User: This binder covers a face of the toxin where lysine-rich helices run beside a greasy strand, with the chain's C-terminal end alongside. The target is a RelE/StbE-family mRNA interferase toxin from Archaea.
Target: MSFKILLHPKAKEFLEKVDNESKRRFKNKIKELTHHPNKGKRLKYSNFWSLRVGDYRVIYEIDEEKKRVIILFIGHRKSVYDDFSKLF
Starting antibody Fv, VH then VL: VH: QVQLVQSGAEVKKPGASVKVSCRASGYTSGSYDISWVRQAPGQGLEWMGWIGDLLDLTDYSQKLQGRVTMTTDTSTNTVYMELRTLQSDDTAVYYCARLELFSFERGSKGEKDVWGQGTTVTVSS VL: DVVMTQSPLSLPVTLGQPASISCRSSQSLLSSFGINDLNWFQQGPGQSPRRLIYKASERDSGVPDRFSGSGSGTDFTLKISRVEAEDVGVYYCMQTLELPLTFGGGTKVEIK

Predicted starting complex, target first:
Amino acid sequence: MSFKILLHPKAKEFLEKVDNESKRRFKNKIKELTHHPNKGKRLKYSNFWSLRVGDYRVIYEIDEEKKRVIILFIGHRKSVYDDFSKLF
Amino acid sequence: QVQLVQSGAEVKKPGASVKVSCRASGYTSGSYDISWVRQAPGQGLEWMGWIGDLLDLTDYSQKLQGRVTMTTDTSTNTVYMELRTLQSDDTAVYYCARLELFSFERGSKGEKDVWGQGTTVTVSS
Amino acid sequence: DVVMTQSPLSLPVTLGQPASISCRSSQSLLSSFGINDLNWFQQGPGQSPRRLIYKASERDSGVPDRFSGSGSGTDFTLKISRVEAEDVGVYYCMQTLELPLTFGGGTKVEIK
């Protein structure tokens, strides 16, 4: 069973700004969630997940019922969780 | 500013296929997500599916699964929608549109929708 | 799929008078972010649709303030405080909470 991948505008903006080599790395890692949505680490006390891509983190949500993964935010590991929390 | 310009009207017989183009201009980046929406004469709007070029993913409405294919040509910033095995009830105006899929945060301004001018497809015997 | 039901289907209105259009969804449109994923579109005669309202109550840029959206969960309303001749057309609600995107059946606003 494969999951549909949806990109939040903030995640899309990030991916548009990185160089082509980095963009390929992110795209390849994110596409792994199509068949392995639980590959990342579940964040404590939340329904959000974090996928590691080098020094960066991809924050996402899994909807098992609708079979979709929503990529919410991408940022550097040192600031990504603080920056993400400011969106909500 | 973003514009979506569609190919011209088509007249088809039952069983044929149609391929409608939607050319995007005014983007400053190479990324775009396009929905296709159709409207039969005197009827409401029906979402057909969407294509996003950043991850090369498509999603089609269940009703049209197996008959529709959406593709991109990044060299011309053009999206194509092909509908196969046409029947008379496929007669409609077909729109391409950039539609916001989710509202993810409070207080943020959503991106403005952009619609093509529509392409009339008539299926008659 | 989320079913969107609009009423009325036809709404004849006198110029300068208010109009009110109802939209009901088969399930709550309140997202996990606490936002109602409900949009309102206007389609003038022979024209492509355009969005008027997003997030149930936020006006798009360039939309006159006589248009207002309200509601939450499953019940939503579009109001036009004083109908003008340019407001003639068909109005659709659309949910963006989940795929497939679904529209209401439309409300035709006409001047009587």
């Amino acid at each position: 069973m494969s999951f549909k991948i949806l990109l939040h505008p903030k995640a899309k903006e990030f991916l548009e700004k990185v160089d082509n080599e980095s963009k390929r790395r992110f795209k390849n890692k994110i596409k792994e969630l199509t068949h392995h949505p639980n590959k990342g680490k579940r964040l404590k006390y939340s329904n959000f997940w974090s996928l590691r891509v080098g020094d960066y983190r991809v924050i996402y949500e899994i909807d098992e019922e609708k079979k979709r993964v929503i990529i919410l935010f991408i940022g550097h590991r040192k600031s990504v969780y603080d920056d993400f929390s400011k969106l909500f | 500013q973003v514009q979506l310009v569609q190919s011209g009207a088509e007249v088809k017989k039952p069983g044929a296929s149609v391929k409608v183009s939607c050319r995007a201009s005014g983007y400053t980046s190479g990324s775009y997500d396009i929905s296709w929406v159709r409207q039969a004469p005197g009827q409401g709007l029906e979402w057909m599916g969407w294509i996003g070029d950043l991850l090369d993913l498509t999603d089609y409405s269940q009703k049209l699964q197996g008959r529709v294919t959406m593709t991109t040509d990044t060299s011309t910033n053009t999206v194509y929608m092909e509908l196969r095995t046409l029947q008379s009830d496929d007669t409609a105006v077909y729109y391409c549109a950039r539609l916001e899929l989710f509202s993810f945060e409070r207080g943020s301004k959503g991106e403005k929708d952009v619609w093509g001018q529509g392409t009339t497809v008539t299926v008659s015997s | 799929d989320v079913v969107m039901t609009q009423s009325p289907l036809s709404l004849p209105v006198t110029l300068g008078q208010p109009a009110s259009i109802s939209c009901r969804s088969s399930q709550s449109l309140l997202s996990s972010f606490g936002i109602n994923d409900l949009n309102w579109f206007q389609q003038g005669p022979g024209q492509s649709p355009r969005r008027l309202i997003y997030k149930a109550s936020e006006r798009d840029s360039g939309v006159p303030d006589r248009f207002s959206g309200s509601g939450s969960g499953t019940d939503f309303t579009l109001k036009i405080s004083r109908v003008e001749a340019e407001d003639v057309g068909v109005y659709y609600c659309m949910q963006t909470l989940e795929l497939p995107l679904t529209f209401g059946g439309g409300t035709k606003v006409e001047i009587k």
What holds the two together at the outset?

Advisor: In the modelled pose, VH does most of the work. From CDR-H2, L54 and L55 pack on target residues including L7, L15 and I30, while D56 and D59 form salt bridges with target K31 and K4. VL contributes F33, against target L72 and F88. Poses and outcomes here are all computed predictions; no assay stands behind them. Residue numbers simply count along each chain.

User: The first candidate pairs VH D33L with VH F104G. D33, in CDR-H1, forms a salt bridge with target K12; F104, in CDR-H3, packs on target H8, P9 and I70. Briefly: D33L plus F104G, and predicted binding?

Advisor: Impairs it, by a wide margin. The starting design remains the current lead. The variant's pose is too uncertain to read new contacts from. Leucine can't pair with a lysine's charge and glycine has no ring to pack, which may explain the drop, but the two swaps can't be separated.

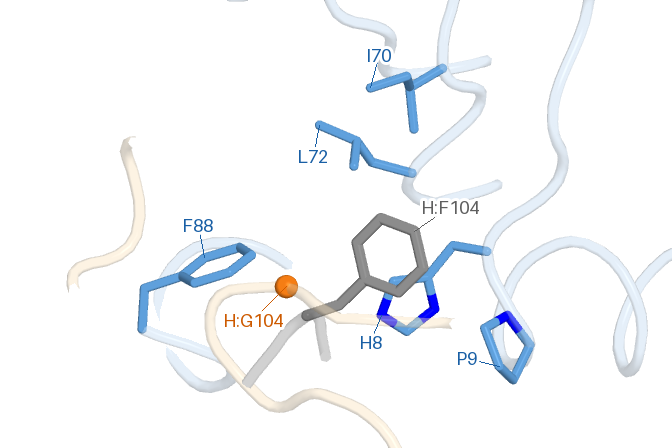
VH F104G beside target H8, P9, I70, L72 and F88, with the old side chain gray, the new one orange, the target's residues blue, and the variant laid onto the earlier pose. The close-ups each come from a single predicted structure, whose polar contacts are dashed; the text counts only contacts that most of the models share.

User: Next, VH L54K with VH F104D. L54 packs on target L7, K12 and L15, and its backbone hydrogen-bonds to target K27. F104 is the same aromatic contact as before. I'm tempted to drop this pair from the panel. Would that mean missing a better predicted binder?

Advisor: No, drop it; predicted binding declines sharply, and the current lead stands. The model offers no dependable placement for either new residue. A lysine at 54 would probably be repelled by the target's own lysines, though F104D may share the blame.

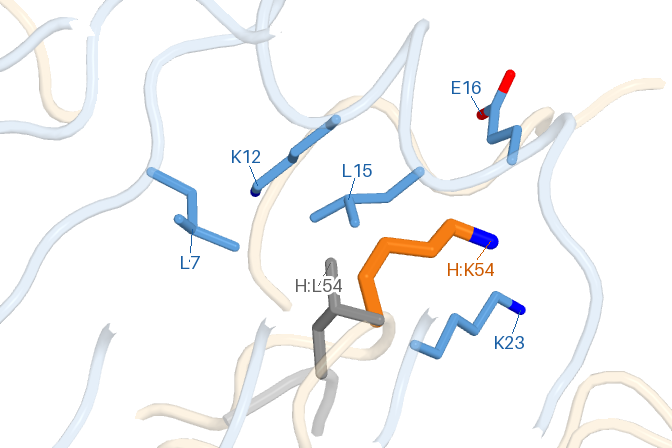
VH L54K beside target L7, K12, L15, E16 and K23.

User: The third candidate carries VH S29Y, VH S31L and VL E98Q. In CDR-H1, S29 just grazes target E16 and S31 hydrogen-bonds to it; in CDR-L3, E98 forms a salt bridge with target K66. Compare it with the current lead: which is predicted to bind more tightly?

Advisor: The current lead does, clearly, so it stays. The new contacts can't be resolved with confidence. One plausible reason is lost polarity and charge: leucine can't replace serine's side-chain hydrogen bond, and neutral glutamine can't form a salt bridge. No single swap can be blamed.

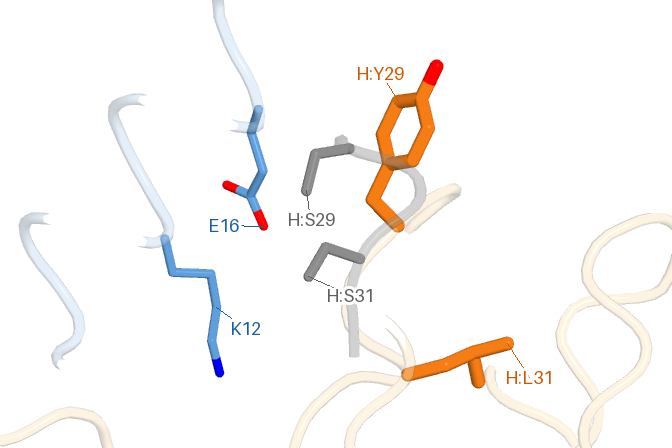
VH S29Y and S31L beside target K12 and E16, with the variant laid onto the earlier pose.

User: Now VH L55M with VH L101R. L55 packs on target I5, L7, K27 and I30, and its backbone hydrogen-bonds to target K31. L101, in CDR-H3, has no steady contact. Briefly: this pair, and predicted binding?

Advisor: Impairs it; the current lead is unchanged. Its new contacts are too uncertain to describe. Arginine adds positive charge facing an already positive surface, a likely penalty, but the contribution of L55M remains unknown.

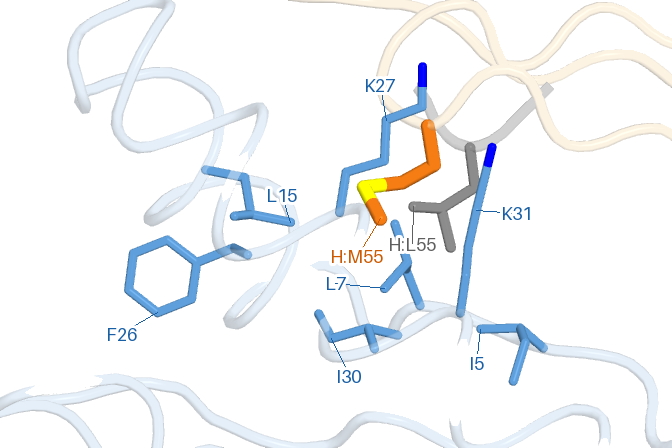
VH L55M beside target I5, L7, L15, F26, K27, I30 and K31.

User: The next candidate combines VH S31D with VL F33L. S31 hydrogen-bonds to target E16, and F33, in CDR-L1, packs on target L72 and F88. I'm tempted to drop it. Would that mean missing a better predicted binder?

Advisor: No, drop it; predicted binding declines, and the current lead holds. Here too, the pose doesn't support a reading of new contacts. Aspartate would put a second negative charge near E16, and leucine lacks phenylalanine's ring; either could contribute.

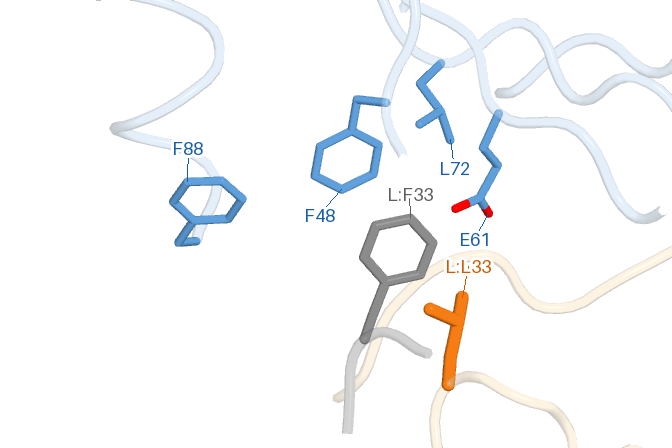
VL F33L beside target F48, E61, L72 and F88.

User: Then a triple: VH S29Y, L54G and F104P. S29 only grazes target E16, L54 packs on target L7, K12 and L15, and F104 packs on target H8, P9 and I70. Which is predicted to bind more tightly, this or the current lead?

Advisor: The current lead, by a large margin, so nothing carries forward. The model doesn't settle on a trustworthy arrangement. Glycine removes the whole greasy side chain at 54, a probable cost, but this triple can't show what F104P does by itself.

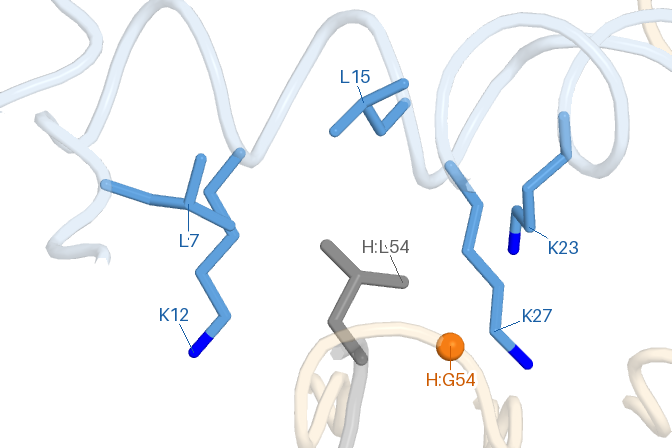
VH L54G beside target L7, K12, L15, K23 and K27.

User: A single swap now: VH E111R, late in CDR-H3, where E111 makes no steady contact. Briefly: E111R, and predicted binding?

Advisor: No real effect; it ranks about level, and the current lead is kept. R111 does form a modelled salt bridge with target E16, as opposite charges should. Perhaps that one added pairing is too small a gain to matter.

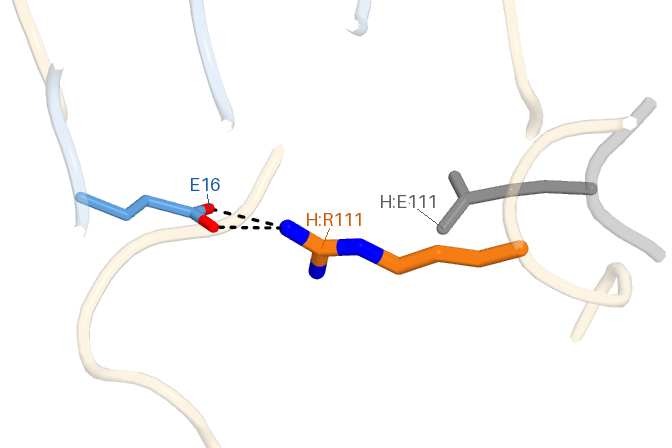
VH E111R beside target E16.

User: Another triple: VH D56Y, L57M and F102A. D56 forms a salt bridge with target K31, L57 packs on target I5, and F102, in CDR-H3, packs on target L6 and R68. I'm tempted to drop it. Would that mean missing a better predicted binder?

Advisor: No, drop it; predicted binding declines, and the current lead stays. The replacement contacts can't be placed reliably. Losing D56's charge and F102's ring could both hurt, but the triple doesn't apportion the loss.

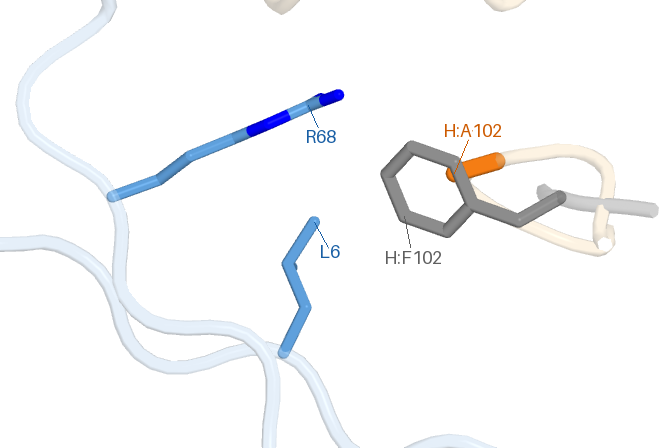
VH F102A beside target L6 and R68.

User: Next, VH D113N with VL L97N. D113 has no steady contact; L97, in CDR-L3, hydrogen-bonds to target R68 through its backbone. Compare this candidate with the current lead: which is predicted to bind more tightly?

Advisor: The candidate does, and it becomes the current lead. N97 keeps the backbone bond to R68 and adds a hydrogen bond to target K66, while N113 still touches nothing steadily. A polar side chain plausibly suits that charged edge better than leucine, though D113N may also matter.

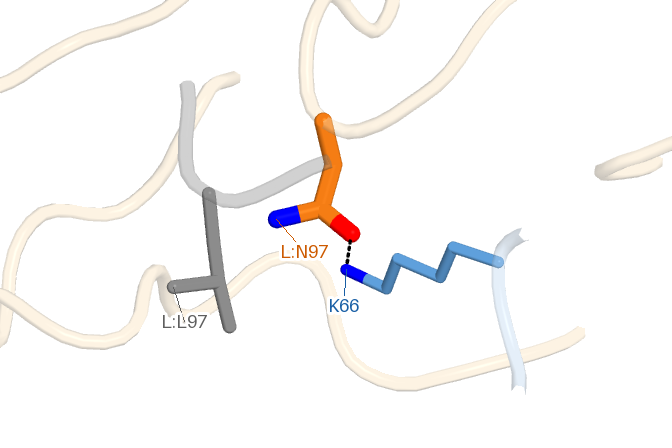
VL L97N beside target K66.

User: On that lead, take VH L57V, D59Y and F104Y together. L57 packs on target I5 and K31; D59 packs on target K4 and forms a salt bridge with it; F104 packs on target H8, P9 and I70. Briefly: the trio, and predicted binding?

Advisor: Improves it, so all three swaps join the current lead. Y59 still packs on K4 and hydrogen-bonds to the backbone of target I5. Y104 keeps H8 and P9 but loses I70, and V57 makes only light contact with K31. Tyrosine's mix of ring and polar group may suit position 59, but credit can't be divided.

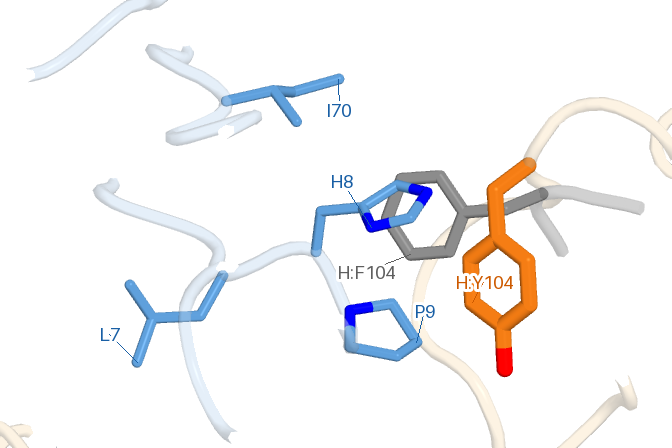
VH F104Y beside target L7, H8, P9 and I70.

User: Now VH F102L alone. F102 packs on target L6, L7, H8 and I70. I'm tempted to drop it. Would that mean missing a better predicted binder?

Advisor: No, drop it; predicted binding declines, and the current lead remains. L102 keeps L6 and I70 but loses L7 and H8, and nearby VH E105 loses its hydrogen bond to H8. Leucine has no aromatic ring, which probably accounts for some of the lost packing.

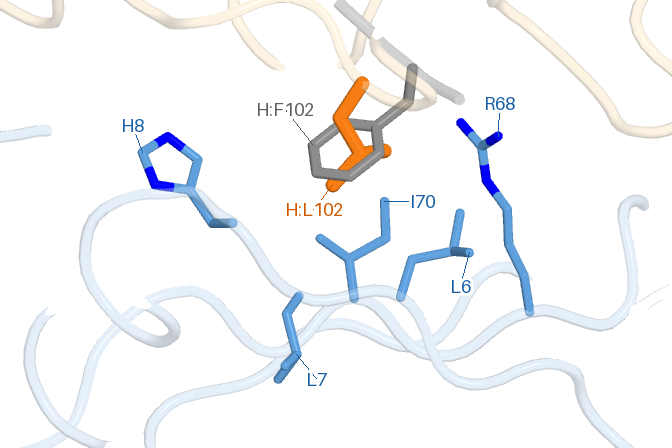
VH F102L beside target L6, L7, H8, R68 and I70.

User: VH L55P is next, also alone. L55 packs on target I5, L7, K27 and I30, with a backbone hydrogen bond to target K31. Which is predicted to bind more tightly, this or the current lead?

Advisor: The current lead, by a large margin, and it stays. P55 has no reliably modelled contacts. Proline's smaller side chain probably fills the greasy patch less well, and it lacks the backbone hydrogen that leucine has.

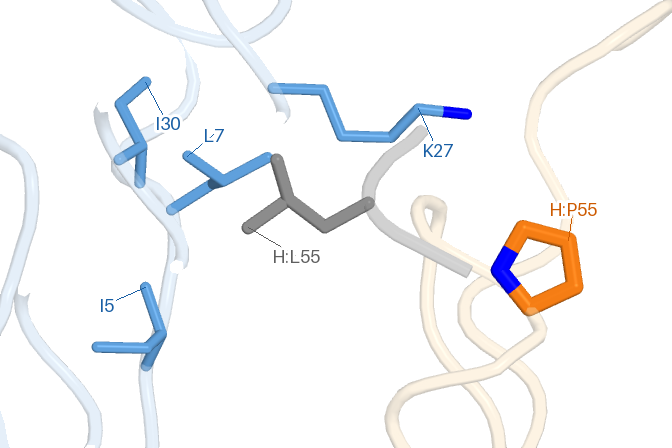
VH L55P beside target I5, L7, K27 and I30, with the variant laid onto the earlier pose.

User: And VH D33P, again by itself? D33 forms the salt bridge with target K12. Briefly: D33P, and predicted binding?

Advisor: Impairs it severely; the current lead is untouched. The pose is too unsure to show what P33 meets. Proline carries no charge to answer K12, the simplest likely reason.

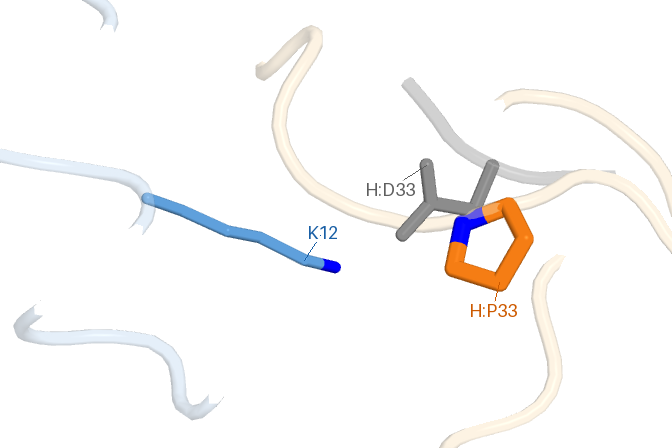
VH D33P beside target K12, with the variant laid onto the earlier pose.

User: Next, VH G30D and E105D with VL N97L. G30 lies lightly against target E16; E105 hydrogen-bonds to target H8 and packs on F88; N97 now holds target R68 through its backbone only. I'm tempted to drop it. Would that mean missing a better predicted binder?

Advisor: No, drop it; predicted binding falls steeply, and the current lead stands. D105 makes only light contact with H8 and L87, while L97 keeps the backbone bond to R68. Aspartate is shorter than glutamate, which may explain the weaker reach at 105, but the three swaps remain entangled.

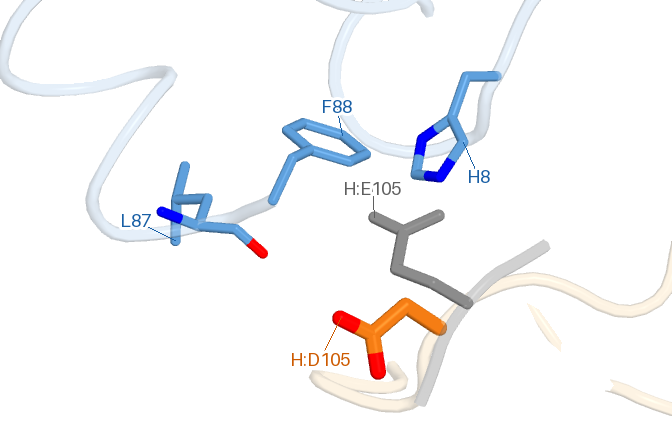
VH E105D beside target H8, L87 and F88.

User: Now VH Y104P alone. Y104 packs on target H8 and P9. Compare it with the current lead: which is predicted to bind more tightly?

Advisor: The Y104P candidate, which becomes the current lead. P104 itself only skims P9, and E105 loses its bond to H8. In return, VH E100 packs on P9, Y59 on L6 and L54 on K23. A smaller side chain may give its neighbours room, but the contacts don't settle the matter.

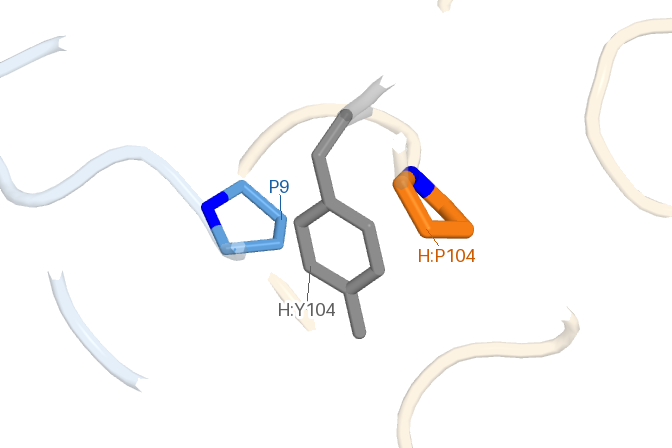
VH Y104P beside target P9, with the old binder laid onto the new pose.

User: So which design finishes best?

Advisor: That last one, predicted to be far better than the start. It carries VH L57V, D59Y, F104P and D113N, plus VL L97N.
Final design, VH then VL: VH: QVQLVQSGAEVKKPGASVKVSCRASGYTSGSYDISWVRQAPGQGLEWMGWIGDLLDVTYYSQKLQGRVTMTTDTSTNTVYMELRTLQSDDTAVYYCARLELFSPERGSKGEKNVWGQGTTVTVSS VL: DVVMTQSPLSLPVTLGQPASISCRSSQSLLSSFGINDLNWFQQGPGQSPRRLIYKASERDSGVPDRFSGSGSGTDFTLKISRVEAEDVGVYYCMQTNELPLTFGGGTKVEIK

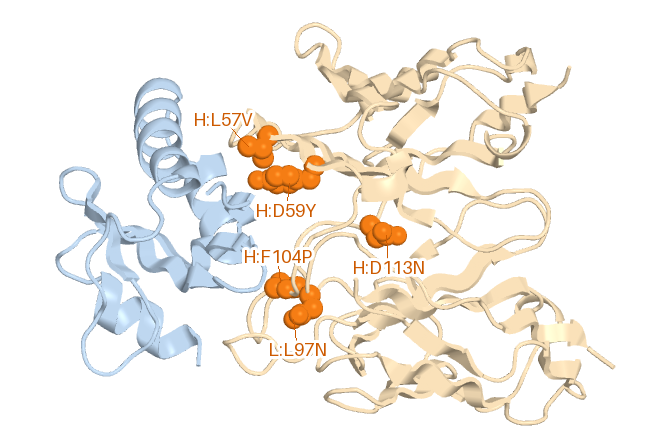
The whole final complex, with the target pale blue, the binder pale orange and the side chains that differ from the start as orange spheres.

User: What does this target want from a binder?

Advisor: The predictions favor acids facing its lysines and greasy or aromatic side chains over its strand. In VH, keep D33 for K12: proline alone there is predicted to be very costly. Keep L55 over I5, L7 and I30, since proline alone fails badly there too, and keep F102 as an aromatic, since even leucine ranks worse. L54 also looks important, though lysine and glycine were only tried in company.

Position 59 accepts tyrosine, and 104 favors proline over tyrosine in the improved background; an earlier candidate with F104P ranked far worse, but it also carried S29Y and L54G. In VL, F33 and E98 look worth keeping, and N97 looks useful, all on evidence from combined swaps.

Avoid adding positive charge near the lysines, and be wary of acids near E16. A new salt bridge alone promises little: E111R gains one with no predicted benefit.